# Nanobody edits against a conserved domain protein from Anaerococcus

The target is a conserved domain protein from Anaerococcus.

Target sequence: MKAKLISNDPSLNLMFRLGAIETEQVEDLNYSLEIFDKSVEDNELAVLILSKQVYNSISTRVENYRENESKPLIVVIDG

Starting nanobody, with each chain numbered sequentially rather than by an antibody scheme: EVQLVESGGGLVQPGGSLRLSCAASGVTSGFLQAGWFRQAPGKGREFVATHFAIAPIRRTNYADSVKGRFTISRDNAGNSVYLQMNSLRAEDTAVYYCLFVGPLVGPDEVRSMYWGQGTQVTVSS

This is the structural model for those sequences.
Amino acid sequence: MKAKLISNDPSLNLMFRLGAIETEQVEDLNYSLEIFDKSVEDNELAVLILSKQVYNSISTRVENYRENESKPLIVVIDG
Amino acid sequence: EVQLVESGGGLVQPGGSLRLSCAASGVTSGFLQAGWFRQAPGKGREFVATHFAIAPIRRTNYADSVKGRFTISRDNAGNSVYLQMNSLRAEDTAVYYCLFVGPLVGPDEVRSMYWGQGTQVTVSS
């Protein structure tokens, strides 16, 4: 089982990599939806963590996903 | 308001031990990650240890320079973090900072990271 961070904030990405958590740096928020959709296809992913700006750019999709799927657990970190 | 209280620093002889504590108040949820960094005089801030936990995922990591000597731990609520420092050396002399990383309450003033004010550790014979 694994956890992953999707974030546009380099400091968050660094802190999570220090904790041995896979990170995906988002350089352009317009790619957030594609990255999210690809990530949730991973059956080994138990926890998906989103930076606030990534979440805000795709919040409708994320909330629809939560309503229809139980996995992964999606957590938003403000920052 | 979120406040961090660091304690446990001080002056110790080489080979001695200290236990640092950092407690967060003003929050109702636990943090995903907690950690310790340090800054020696004339140097940049350096990673020491981190503890990540959200069920079922748990991870710890240490800087190579402290592996086997330092141990990070957290309370079950996730709002306190500790650093047990054994076999201390002069090179460990630094200001030690705790760090907590989200999730937190409030969309307008919520921060993803909270740093402590620092506590001095001095290892000197």

Nothing here was measured in a lab: the structures are computed, and so are the outcomes, each judged from a structure prediction model's own score for the interface.

## Pro103→Tyr

Changing Pro103 to Tyr, in CDR3, left the score about level with the starting design, so Pro103 stayed. The proline had only grazed the target's Val76. The tyrosine settled against Val75 instead, a firmer contact in the model. Tyrosine's ring offers more surface to a hydrophobic neighbor than proline does, but that one extra contact probably added little to the interface as a whole.

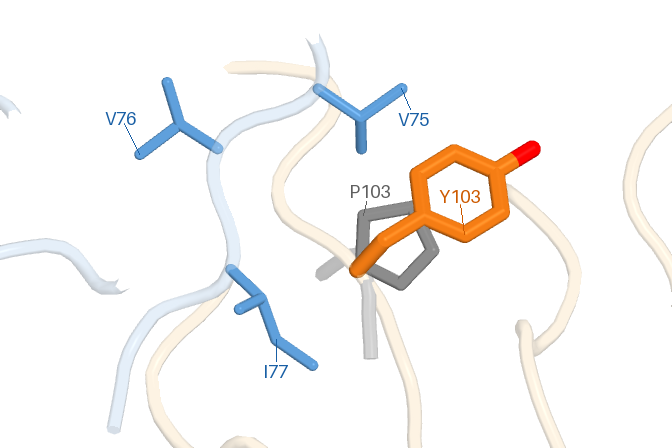
Close-up of Pro103→Tyr, with the old side chain in gray, the new one in orange and the target's Val75, Val76 and Ile77 in blue. These views use one predicted model apiece and draw its polar contacts as dashes; the text counts only contacts that most of the models share.

## Gln33→Leu

With Gln33 in CDR1 changed to Leu, the variant scored about the same as the starting design, and the glutamine was kept. Gln33's side chain had hydrogen-bonded to the backbone of the target's Met15. Leu33 gave up that bond and lay against Met15 itself, while the binder's Thr50 picked up contacts with Leu18 and Gly19. A likely reading is that a polar interaction was traded for a hydrophobic one of similar worth.

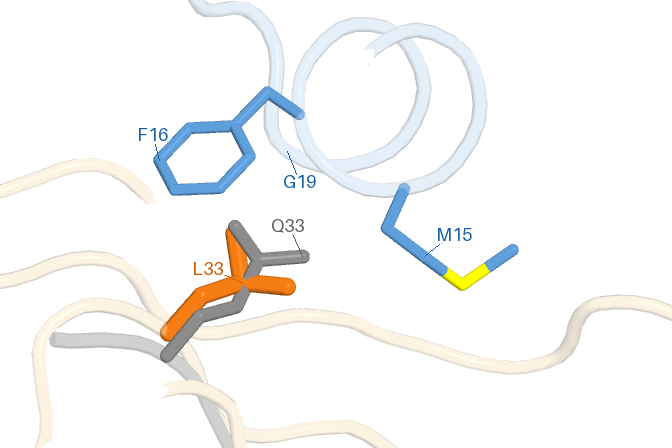
Close-up of Gln33→Leu beside the target's Met15, Phe16 and Gly19.

## Val110→Thr

The edit Val110→Thr, in CDR3, is predicted to strengthen binding, and Thr110 was carried forward into the current lead. The contacts don't explain why. Val110 had only brushed the target's Asp78, and Thr110 held no lasting contact with the target at all. Threonine is close to valine in size but more polar, which may suit a spot that isn't buried against the target, though the model doesn't show this directly.

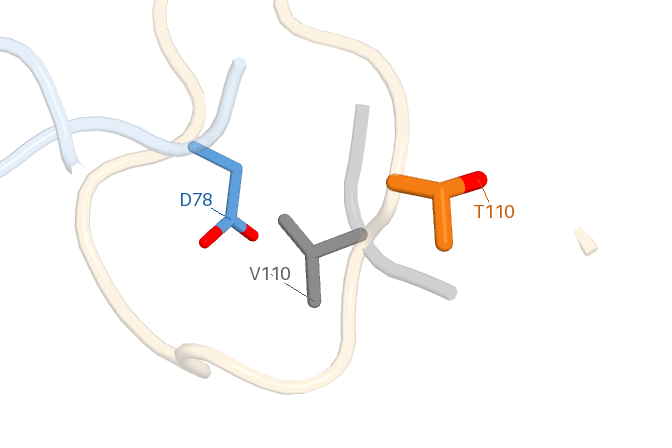
Close-up of Val110→Thr near the target's Asp78.

## Pro56→Phe

Putting Phe in place of Pro56, in CDR2, dropped the score far below the current lead, which kept its proline. Phe56 still touched the target's Met1 and Ala46, as Pro56 had, and reached Val47 too. The losses were among its neighbors: Leu32 and Phe52 both came away from Ile49, and Ile54 exchanged Val47 for Ile49. Phenylalanine is much bulkier than proline, so it may have gained its own contact by disturbing better ones nearby.

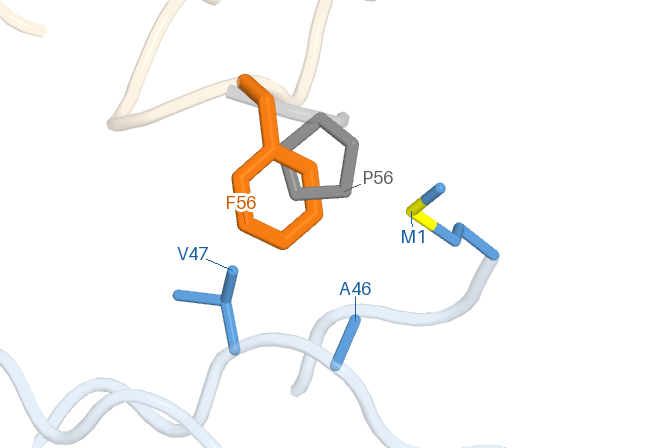
Close-up of Pro56→Phe beside the target's Met1, Ala46 and Val47.

## Ile54→Ala

Trimming Ile54 to Ala, in CDR2, made almost no difference to predicted affinity, and the current lead kept its isoleucine. Ile54 had touched the target's Val47, Leu73 and Val75, whereas Ala54 kept only Val47. Elsewhere, the side chain of Arg59 gained a hydrogen bond to the backbone of Ala20. That bond may have offset the lost hydrophobic contact, or the outer part of the isoleucine may matter little here.

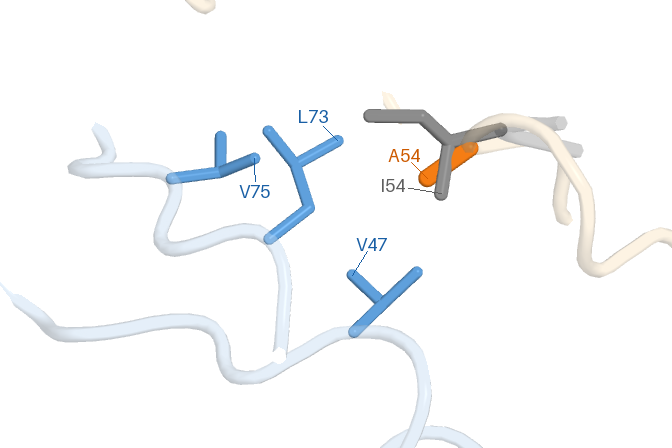
Close-up of Ile54→Ala beside the target's Val47, Leu73 and Val75.

## Thr50→Lys, Ile54→Asn, Pro56→Asn and Asp108→Pro

This variant combined three CDR2 edits, Thr50→Lys, Ile54→Asn and Pro56→Asn, with Asp108→Pro in CDR3. It scored far below the current lead, and none of the four was kept. In the lead, Ile54 touched Val47, Leu73 and Val75, Pro56 touched Met1 and Ala46, and Thr50 and Asp108 made only glancing contacts. The variant's placement on the target was too uncertain for its new contacts to be read. Two asparagines facing a hydrophobic patch are a plausible cause, but the edits can't be separated.

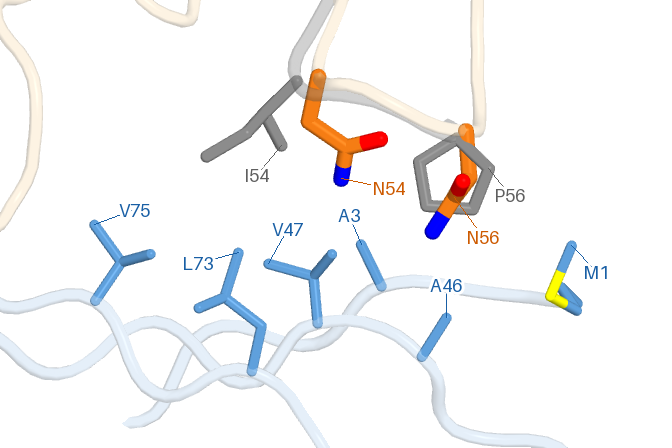
Close-up of Ile54→Asn and Pro56→Asn, with the variant laid onto the earlier design's pose, near the target's Met1, Ala3, Ala46, Val47, Leu73 and Val75.

## Phe52→Leu

Replacing Phe52 with Leu, in CDR2, is predicted to weaken binding severely, so the phenylalanine stayed. Phe52 had reached the target's Ala3, Phe16, Ile21 and Ile49, and Leu52 held on to only Phe16 and Ile21. Leu32, Ile54 and Pro56 each lost a contact as well. New hydrogen bonds from the side chains of Arg59 and Ser112, to the backbones of Ala20 and Asp78, didn't make up the difference. Leucine is smaller and has no aromatic ring, so it probably fills this hydrophobic site less well.

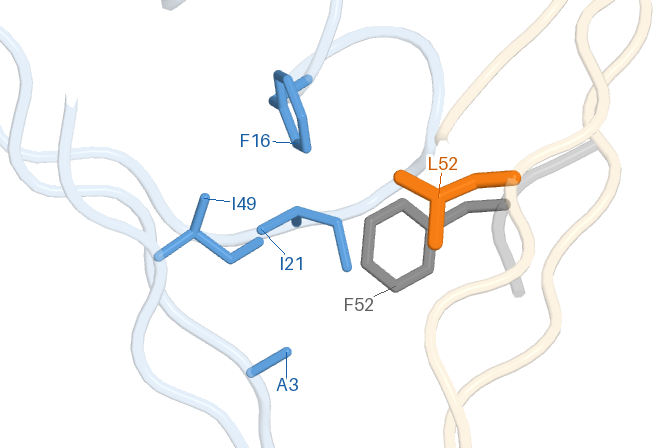
Close-up of Phe52→Leu beside the target's Ala3, Phe16, Ile21 and Ile49.

## Leu32→Ile, Arg59→Tyr, Gly106→Asn and Asp108→Glu

Here Leu32→Ile in CDR1 and Arg59→Tyr in CDR2 came together with Gly106→Asn and Asp108→Glu in CDR3. Predicted affinity fell far below the current lead's, and all four edits were dropped. Ile32 kept Phe16 and Ile49 but lost the target's Val75 and Ile77. Tyr59 rested on Ile21, where Arg59 had skimmed several residues. Asn106 and Glu108 lost even the slight contacts of the residues they replaced. The reduced hydrophobic contact at position 32 may have contributed, but no single edit can be blamed.

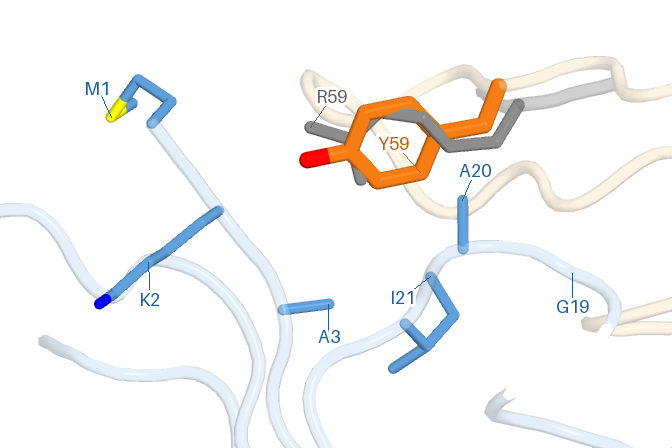
Close-up of Arg59→Tyr near the target's Met1, Lys2, Ala3, Gly19, Ala20 and Ile21.

## Ile54→Gly

With Ile54 cut back to Gly, the variant scored below the current lead, and isoleucine was kept again. Gly54 retained only a faint touch on the target's Val47, and Met113 lost Ser11. Some contacts appeared elsewhere: Arg59 bonded to the backbone of Ala20, Asn61 met Gly19 and Ser112 met Asp78. Alanine at this position had held Val47 and scored about level, so a small hydrophobic side chain may be enough here, while glycine, which has none, falls short.

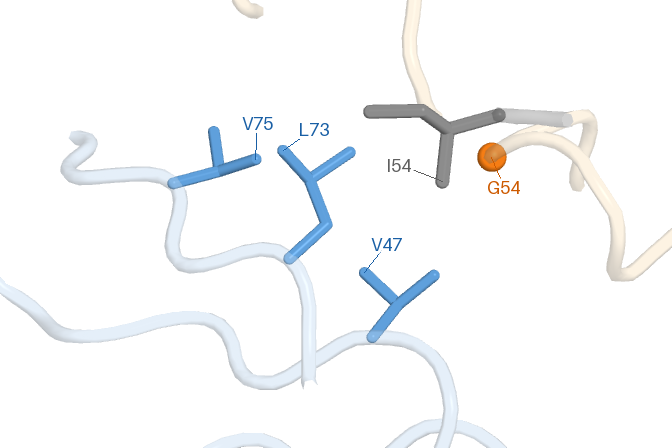
Close-up of Ile54→Gly beside the target's Val47, Leu73 and Val75.

## Phe52→Met, Ile54→Val, Ile57→Val and Arg111→Glu

Three CDR2 edits, Phe52→Met, Ile54→Val and Ile57→Val, were joined by Arg111→Glu in CDR3. The variant scored far below the current lead, which stayed unchanged. Met52 kept only Ile21 of Phe52's four target contacts, and Val54 kept only Val47. Val57 held Ala3 and gained Val47 but let go of Met1 and Lys2. Glu111, like Arg111, made only marginal contact. Losing the aromatic ring at position 52 probably hurt, as it seemed to with leucine, though this variant doesn't isolate it.

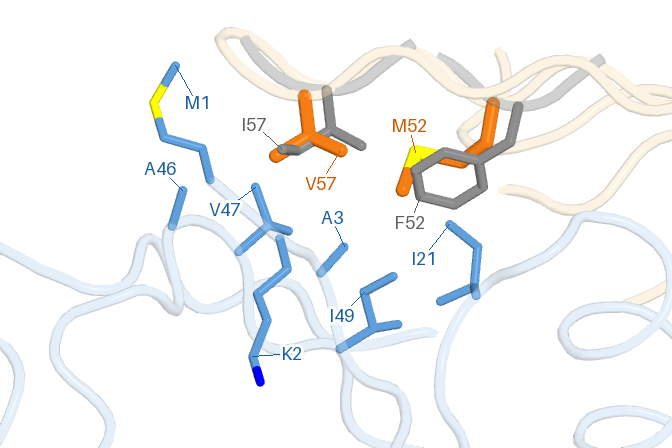
Close-up of Ile57→Val and Phe52→Met near the target's Met1, Lys2, Ala3, Ile21, Ala46, Val47 and Ile49.

## Met113→Phe

Exchanging Met113 for Phe, late in CDR3, sent the score far below the current lead, so methionine remained. On contacts alone the result is hard to explain. Phe113 kept the target's Met15 and swapped Ser11 for Leu12, while Ser112's side chain gained a hydrogen bond to the backbone of Asp78. The stiff, bulky ring may fit poorly here, but the modelled contacts don't show that.

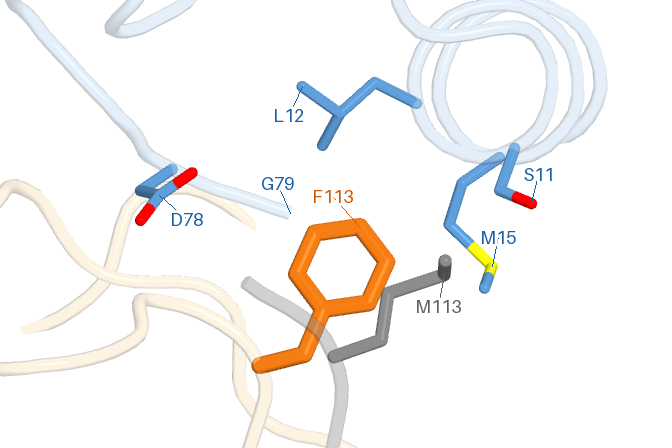
Close-up of Met113→Phe beside the target's Ser11, Leu12, Met15, Asp78 and Gly79.

## Gln33→Leu, Ile57→Val, Val101→Ile and Met113→Arg

This variant combined Gln33→Leu in CDR1, Ile57→Val in CDR2, and Val101→Ile and Met113→Arg in CDR3. It scored above the current lead, and all four edits were carried forward. Leu33 touched the target's Met15 and Phe16 in place of the glutamine's hydrogen bond. Val57 kept Lys2 and Ala3 but lost Met1. Ile101 extended from Phe16 to Met15 and Ile77. Arg113 hydrogen-bonded to Ser11 and to the backbone of Gly79, bonds that methionine's side chain is poorly suited to make. Gln33→Leu had scored about level alone, so the gain probably came from the other edits or from the combination.

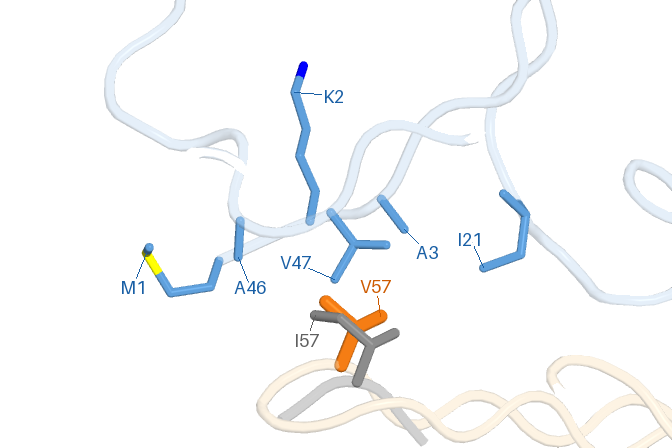
Close-up of Ile57→Val near the target's Met1, Lys2, Ala3, Ile21, Ala46 and Val47.

## Leu104→Phe

Changing Leu104 to Phe, in CDR3, is predicted to weaken binding, and the current lead kept its leucine. Leu104 had lain against the target's Lys52, Val76, Ile77 and Asp78, and its backbone had hydrogen-bonded to that of Val76. Phe104 kept none of this. Both are hydrophobic, so the larger size of phenylalanine is the likelier problem.

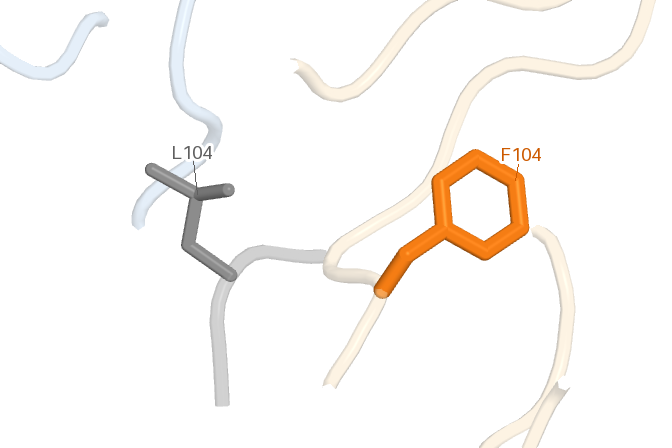
Close-up of Leu104→Phe, with the old binder laid onto the new pose and no target residue close enough to be drawn.

## Arg111→Trp

Tryptophan in place of Arg111, in CDR3, took the score far below the current lead, and the arginine stayed. The variant looked richer in contacts. Trp111 touched the target's Val75 and formed backbone hydrogen bonds with Val76 and Asp78, and Asp108 formed a salt bridge with Lys52. But Leu33 and Phe37 both came away from Met15, and Leu104 left Lys52. Tryptophan's bulk may have shifted the binder at the expense of its hydrophobic core contacts.

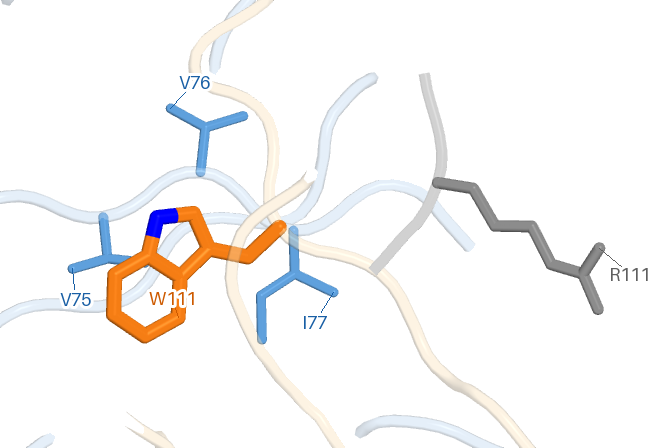
Close-up of Arg111→Trp, with the old binder laid onto the new pose, beside the target's Val75, Val76 and Ile77.

## Ser112→Ile

Swapping Ser112 for Ile, in CDR3, caused a large drop in predicted affinity, and serine was retained. Ser112 had bonded to the target's Asp78 twice, through its side chain and through its backbone. Ile112 still touched Ile77 and Asp78 and added Leu12, but both hydrogen bonds were gone. Ile101 also lost Ile77, and Leu104 lost Lys52 and its backbone bond with Val76. Isoleucine has no hydroxyl group to replace serine's, which probably accounts for part of the loss.

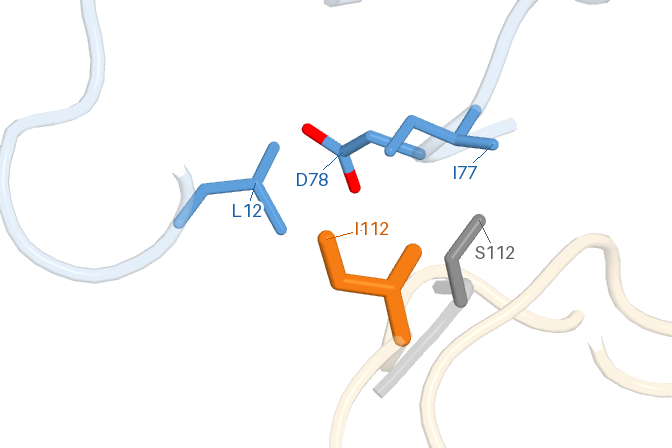
Close-up of Ser112→Ile beside the target's Leu12, Ile77 and Asp78.

## Thr50→Leu

Thr50→Leu, in CDR2, scored above the current lead, and Leu50 was carried forward. Thr50's side chain had hydrogen-bonded to the backbone of the target's Leu18 while touching Leu18 and Gly19. Leu50 gave up the bond and kept both contacts, and Arg59 gained one with Ala20. Leucine's larger hydrophobic side chain probably suits the surface around Leu18 better than threonine's.

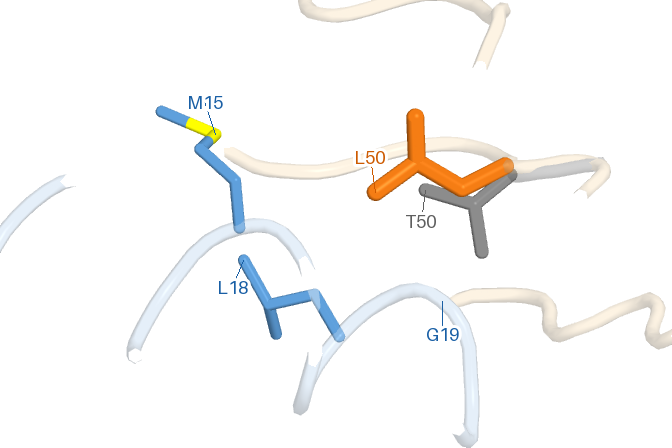
Close-up of Thr50→Leu beside the target's Met15, Leu18 and Gly19.

## Leu99→Phe

Putting Phe at Leu99, in CDR3, gave a score about equal to the current lead's, so leucine stayed. Phe99 turned a slight touch on the target's Met15 into a firm one, and Arg113 gained Leu12. Against that, Ser112 lost its backbone hydrogen bond with Asp78. The gains and the loss may simply have balanced out.

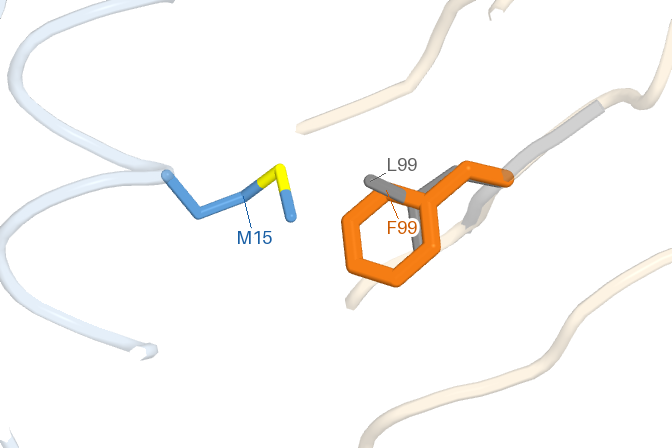
Close-up of Leu99→Phe beside the target's Met15.

## Leu32→Thr, Leu50→Phe, Ala55→Gly and Leu99→Pro

Leu32→Thr in CDR1 was combined with Leu50→Phe and Ala55→Gly in CDR2 and Leu99→Pro in CDR3. The variant scored far below the current lead, and none of the edits was kept. Thr32 lost the target's Ile49 and Val75 and touched Phe16 instead. Phe50 kept Leu18 and Gly19 and added Met15, Pro99 also rested on Met15, and Gly55 made only slight contact. The smaller, more polar threonine in a hydrophobic site is a likely contributor, but the edits weren't tested apart.

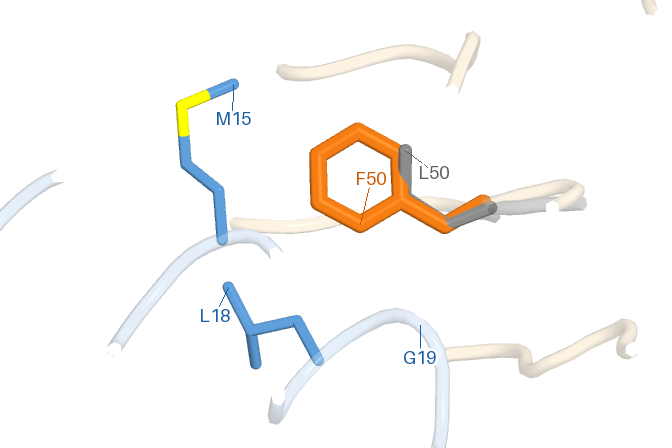
Close-up of Leu50→Phe beside the target's Met15, Leu18 and Gly19.

## The final design

The best design was therefore the lead that already held Leu50. It differs from the start by Gln33→Leu, Thr50→Leu, Ile57→Val, Val101→Ile, Val110→Thr and Met113→Arg, and it scored far above it.

Final nanobody: EVQLVESGGGLVQPGGSLRLSCAASGVTSGFLLAGWFRQAPGKGREFVALHFAIAPVRRTNYADSVKGRFTISRDNAGNSVYLQMNSLRAEDTAVYYCLFIGPLVGPDETRSRYWGQGTQVTVSS

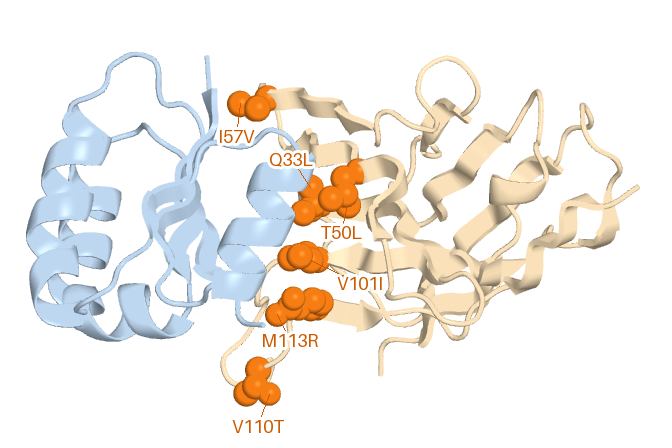
The whole final complex, with the target in pale blue, the binder in pale orange and the side chains that differ from the start as orange spheres.

## What this target wants from a binder

The predictions favor a hydrophobic center with hydrogen bonds at its edge. Phe52 is the clearest anchor, lying against the target's Ala3, Phe16, Ile21 and Ile49. Leucine there cost a great deal, and methionine appeared only in a variant that also fell far. Around it, leucine at 50 is favored against Leu18 and Gly19, and leucine at 33 is at least tolerated beside Met15 and Phe16. Leucine at 32 looks worth keeping, though its replacements were tested only in combinations.

Position 54 needs some side chain: alanine held level, but glycine did not. Position 56 is best left as proline, since phenylalanine scored far worse despite touching more of the target.

In CDR3, the predictions favor leucine at 104 and serine at 112, where the serine bonds to Asp78. Arginine at 113 can bond to Ser11, but it arrived with three other edits, so its own share is unknown. Threonine at 110 helped for reasons the contacts don't reveal. Positions 99 and 103 accepted an aromatic residue without gain.

What to avoid is extra bulk at 56, 104, 111 and 113, and the loss of serine's hydrogen bonds at 112. Contact counting is a poor guide too: several variants gained new contacts and still scored far lower, apparently when established ones nearby were lost.